The target, a conserved protein from Tepidicaulis: MRFFSVLAAGAMLFTAACTSNVTVSAPSISPTQFASQTKTPGNYAVYLQTGGWNKEIKTTGWTCNAWSFPTNFDGAYISAAQSAFSQSFQNVKFVPAVLPPAELRKQNFDAQIIVYQGNMGAKFGVVQGLFTGAITVDVEVEGIVAVSGHSGLASQGQARGAAHGVNEGVLGCDSASPAIQQAGGNAISDFVIEAVNAAKLNILEMKTKAAAASG

The starting design, a 65-residue minibinder: MRKIEQPVKDKDGNEYDVNQRIYDTKAKTVTVKALVEDKDGEERIARLNLELDGDDVKATLEILD

On the target, the site combines a helix face running from Asp190 to Thr208, the stretch from Thr32 to Thr38, and a strand residue, Arg160. The helix offers hydrophobic Leu201 and Leu204 among charged Asp190, Glu194, Lys200 and Glu205, and the binder meets this surface mainly with its strands. Every structure and binding effect here is a computational prediction rather than a measurement. Each design is built on, and compared with, the best so far: the incumbent.

How does L35M/E43K fare against the starting design? It is predicted to fare far worse. In the incumbent, binder Leu35 nestles against target Ala35, Lys200 and Leu201, while binder Glu43 hydrogen-bonds to target Ser36 and forms a salt bridge with Lys200. The new design cannot be placed reliably on the target. A lysine facing Lys200 plausibly brings repulsion, but the methionine may share the blame.

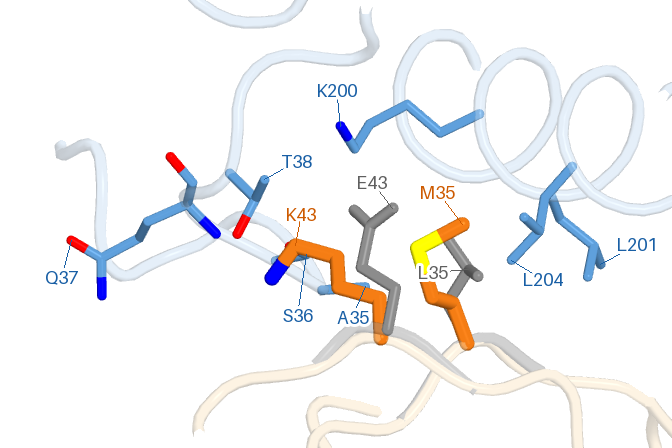
L35M/E43K laid onto the earlier pose, with old side chains gray, new ones orange and target residues, including Ser36, Lys200 and Leu201, blue. The close-ups each come from a single predicted structure, whose polar contacts are dashed; the discussion ignores those that don't recur across predictions.

Is binding gained or reduced with I45P/D56K? Predicted binding is sharply reduced. Binder Ile45, on the fourth strand, covers target Leu201, Leu204 and Glu205, whereas binder Asp56 makes no lasting contact. With both replaced, no convincing complex emerges. Proline lacks a backbone NH and often disturbs strands, which makes it a suspect, though this pair cannot isolate it.

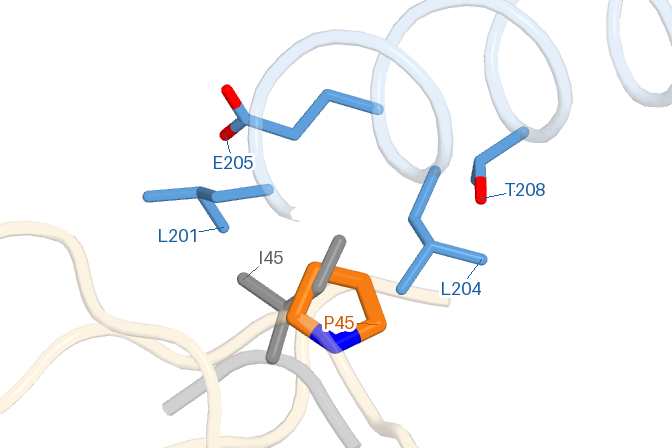
I45P beside target Leu201, Leu204, Glu205 and Thr208.

Is K33P/I45M bad news for binding? Yes, modelled binding suffers badly. Binder Lys33 ordinarily lies against target Leu201 and pairs with Glu205, close to binder Ile45; after the substitutions, the binder's placement is uncertain. Proline removes that charge and may distort the third strand, while methionine's own effect remains unknown.

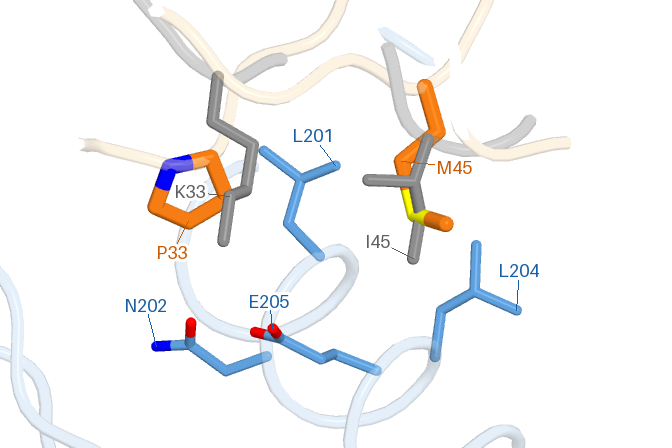
K33P/I45M beside target Leu201, Leu204 and Glu205.

Would P7I/D65N be worth keeping? Yes, predicted binding improves, and this becomes the incumbent. Binder position 7 has no steady target contact before or after, and position 65 only grazes target Leu204 and Thr208 either way. Elsewhere, binder Lys3 gains a salt bridge to target Asp190, and binder Glu37 and Glu43 gain hydrogen bonds to target Thr38 and Thr40, while some other contacts lapse. Replacing proline may steady the first strand, but the substituted residues' own contacts do not explain the gain.

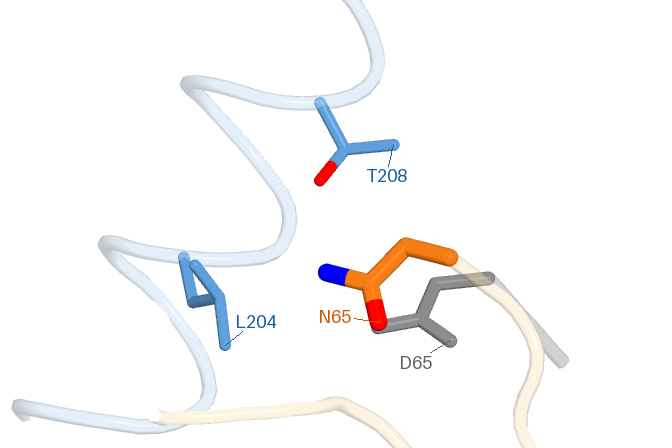
D65N beside target Leu204 and Thr208.

Does I45Y compromise binding relative to the incumbent? Yes, the prediction is that it does. Tyrosine keeps contact with target Leu201 and Glu205 and adds a hydrogen bond to the latter, but trades Leu204 for Thr208. Binder Lys3 also loses its salt bridge. The long ring probably fits this hydrophobic patch less well than isoleucine, so an extra hydrogen bond need not pay off.

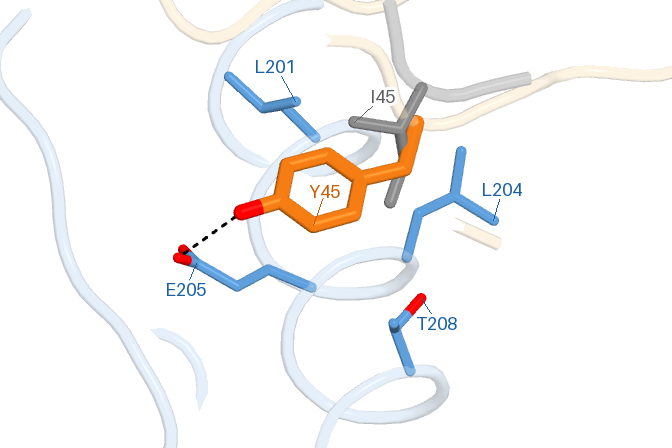
I45Y among target Leu201, Leu204, Glu205 and Thr208.

What is R21W/A34V likely to do to binding? It is expected to diminish it greatly. Binder Arg21, on the second strand, forms salt bridges with target Asp190 and Glu194, while binder Ala34 merely brushes target Leu201. The new design finds no dependable position. Tryptophan cannot balance those acidic charges, which seems the likelier cause, although valine could contribute.

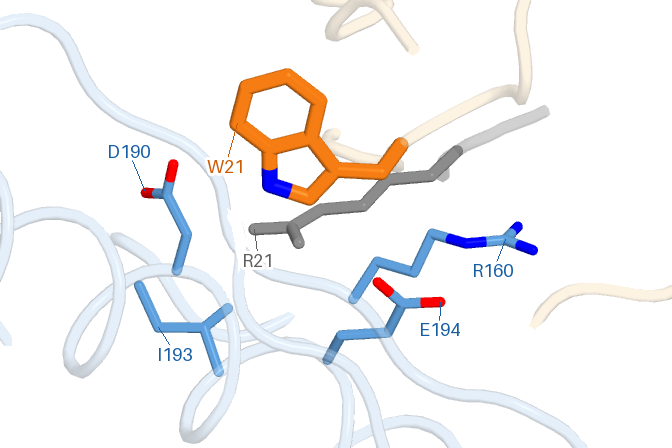
R21W near target Arg160, Asp190, Ile193 and Glu194.

How does E43Q compare with the incumbent? It is predicted to fare about equally, and is not carried forward. Glutamine keeps the hydrogen bond to target Ser36 and adds one to the backbone of Thr38, but gives up the Lys200 salt bridge and the Thr40 contacts. Gains and losses, here and elsewhere, may roughly cancel.

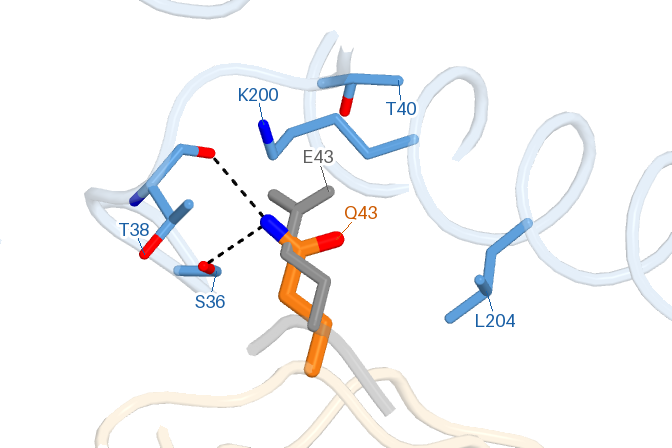
E43Q near target Ser36, Thr38, Thr40 and Lys200.

With Y23H/E37Q, is binding gained or reduced? Gained, by prediction, and both substitutions join the incumbent. In a binder loop, His23 does what tyrosine did, resting against target Arg160 and hydrogen-bonding to Glu194. On the third strand, binder Gln37 keeps glutamate's hydrogen bond to target Thr38, drops the one to the backbone of target Gln37, and now touches and hydrogen-bonds to Ser36. An amide can both donate and accept, which may suit these hydroxyls, but neither substitution can claim the credit alone.

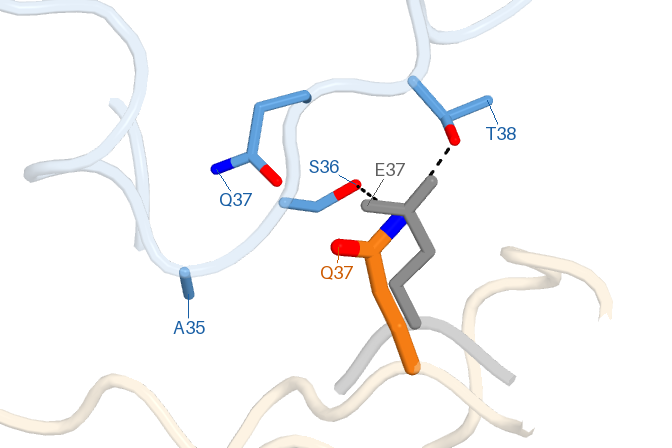
E37Q beside target Ala35, Ser36, Gln37 and Thr38.

On this new incumbent, is E43Q bad news? Yes, this time computed binding suffers. Glutamine still lies against target Ser36 and Thr38, but loses both the Lys200 salt bridge and the Ser36 hydrogen bond. Earlier it retained that hydrogen bond, which may explain the difference. A substitution's effect can depend on the sequence around it.

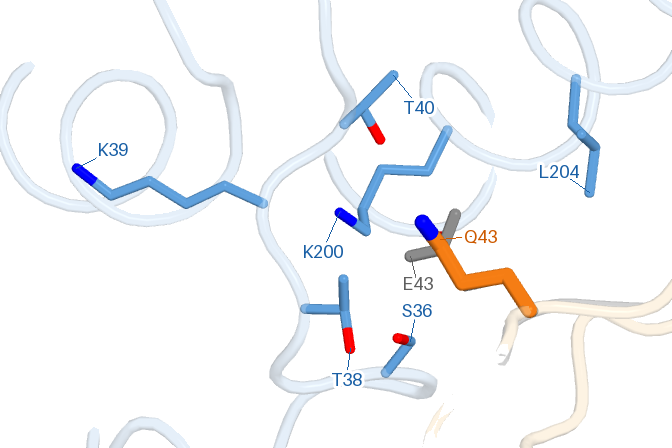
E43Q with target Ser36, Thr38, Lys39 and Lys200.

If R21Y were adopted, would it be worth keeping? No, predicted binding declines steeply. Binder Arg21 here pairs with target Asp190 and leans on Ile193; with tyrosine, no trustworthy bound arrangement appears. Since this substitution stands alone, it shows that position 21 matters in itself, probably because a neutral ring cannot replace a long, positive side chain facing an acid.

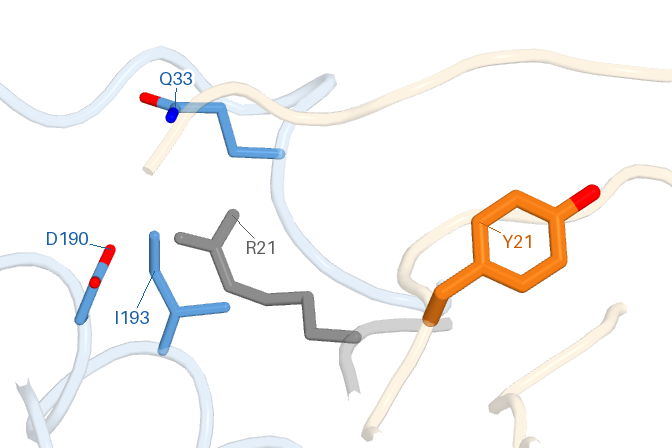
R21Y laid onto the earlier pose, near target Gln33, Asp190 and Ile193.

Does Q37Y compromise binding? Yes, severely, according to the prediction. Binder Gln37 hydrogen-bonds to both Ser36 and Thr38 of the target; tyrosine keeps only the Ser36 bond and presses against target Ala35. Meanwhile, binder Leu35 loses contact with that alanine, and binder Asn19 loses its hydrogen bond to the backbone of target Thr32. The ring may be crowding its neighbours away from the loop.

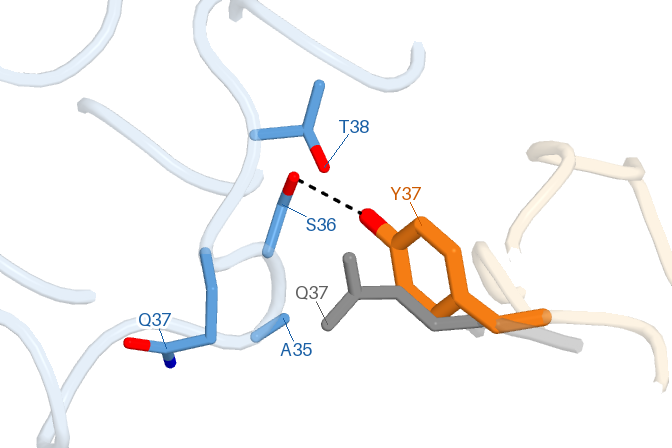
Q37Y beside target Ala35, Ser36, Gln37 and Thr38.

What should we expect Q37T/I45P to do to binding? It is predicted to diminish it. Binder Thr37 scarcely reaches target Ala35 and Ser36, forfeiting glutamine's hydrogen bonds. Binder Pro45 holds target Leu204 but not Glu205, and binder Lys33 and Leu35 both slip off target Leu201. Either shorter side chain could be responsible. A complex is still modelled, so proline at 45 does not always prevent one.

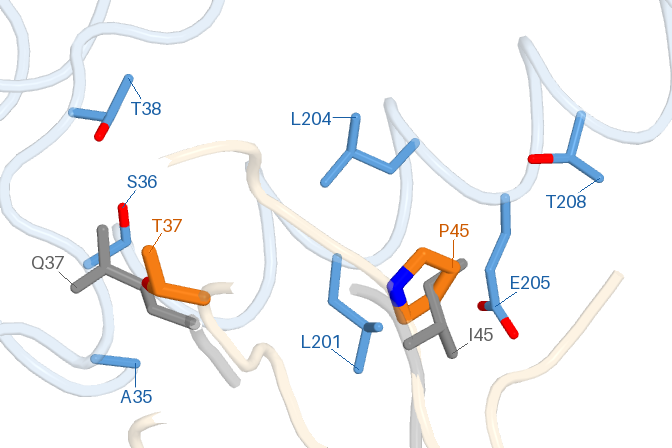
Q37T/I45P near target Ser36, Thr38, Leu201 and Leu204.

How, does I45V fare against the incumbent? It is computed to fare worse. Valine touches target Leu204 and Glu205, as isoleucine does, and even adds Leu201, so the contacts do not explain the decline. Being one carbon smaller, it may fill the space less completely.

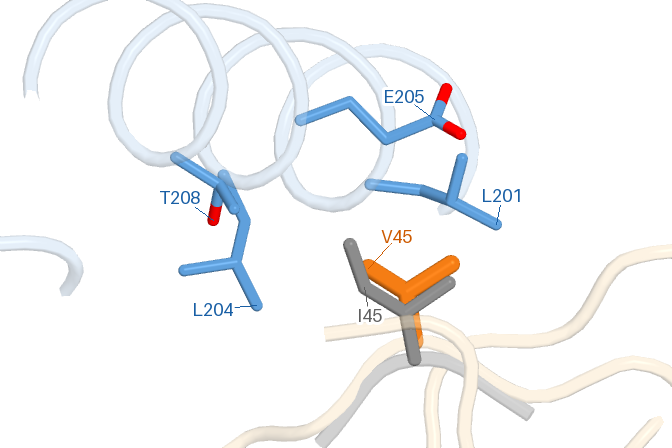
I45V among target Leu201, Leu204, Glu205 and Thr208.

Does E43D bring a gain or a reduction in binding? A predicted gain, making this design the incumbent. Aspartate keeps the hydrogen bond to target Ser36 but gives up glutamate's packing against Ser36 and Thr38 and its salt bridge with Lys200. Nearby, binder Ile45 gains contact with target Leu201. The salt bridge thus appears dispensable. Perhaps the shorter acid lets the strand settle against the helix, although the contacts offer only a partial explanation.

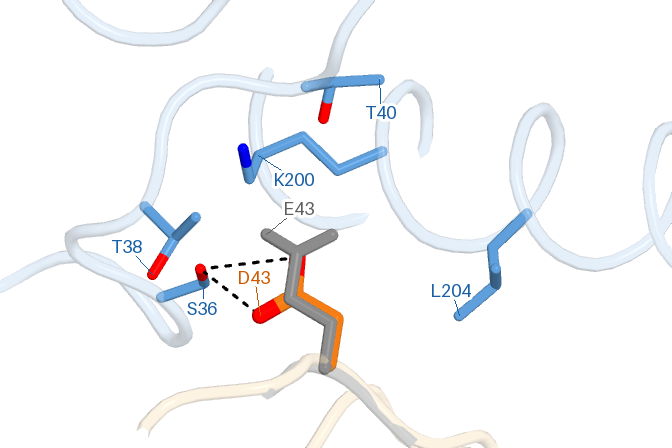
E43D near target Ser36, Thr38, Thr40 and Lys200.

Is L35R bad news for binding? Yes, predicted binding suffers greatly. Binder Leu35 sits between target Ala35, Lys200 and Leu201. Arginine instead reaches target Ser36 and Leu204 and brings its positive charge close to Lys200. Binder Asn19 loses its hydrogen bonds to the target backbone, and binder Gln37 loses its bond to Ser36. Repulsion and lost hydrophobic packing probably both contribute.

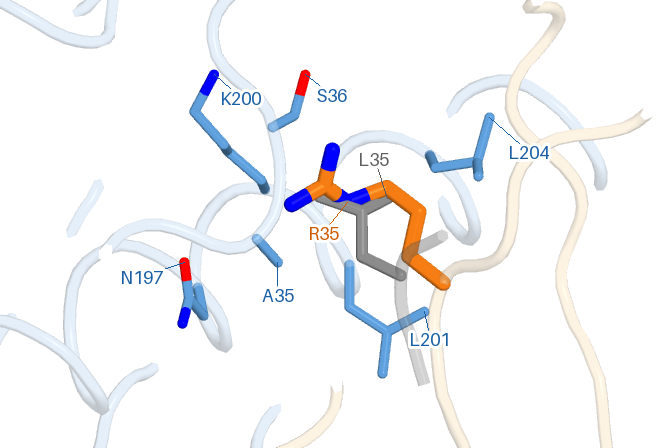
L35R among target Ala35, Ser36, Lys200, Leu201 and Leu204.

The best design overall carries P7I/Y23H/E37Q/E43D/D65N. It is predicted to bind far better than the start, with a confidently modelled interface.

Its sequence: MRKIEQIVKDKDGNEYDVNQRIHDTKAKTVTVKALVQDKDGEDRIARLNLELDGDDVKATLEILN

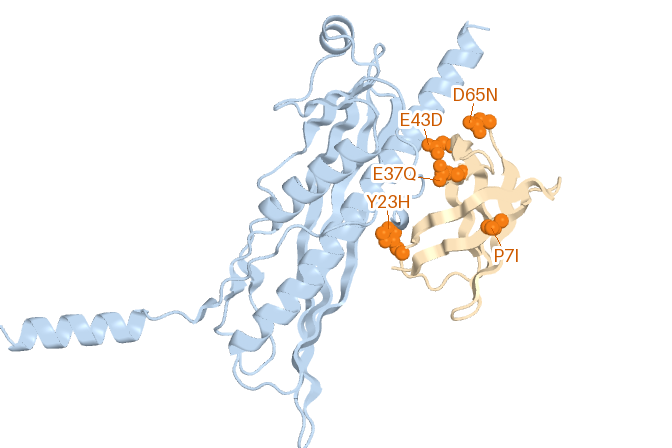
The final complex, with the target pale blue, the binder pale orange and side chains that differ from the start as orange spheres.

So what does this target want from a binder? At the centre, the predictions favor aliphatic side chains: binder Leu35 between target Ala35 and Leu201, and binder Ile45 over target Leu201 and Leu204. On either side they favor keeping positive partners for the helix's acids, most clearly binder Arg21 for target Asp190 and, less certainly, binder Lys33 for target Glu205.

Along the target's loop, they favor modestly sized polar residues: binder Gln37 for target Ser36 and Thr38, and binder Asp43 for Ser36. Binder Asn19 holds the target backbone and binder His23 meets target Arg160 and Glu194, though neither is tested alone. The predictions discourage aromatic rings at binder positions 21, 37 and 45, valine at 45, and positive charge beside target Lys200. New prolines in the contacting strands also look risky, though that evidence comes only from paired substitutions.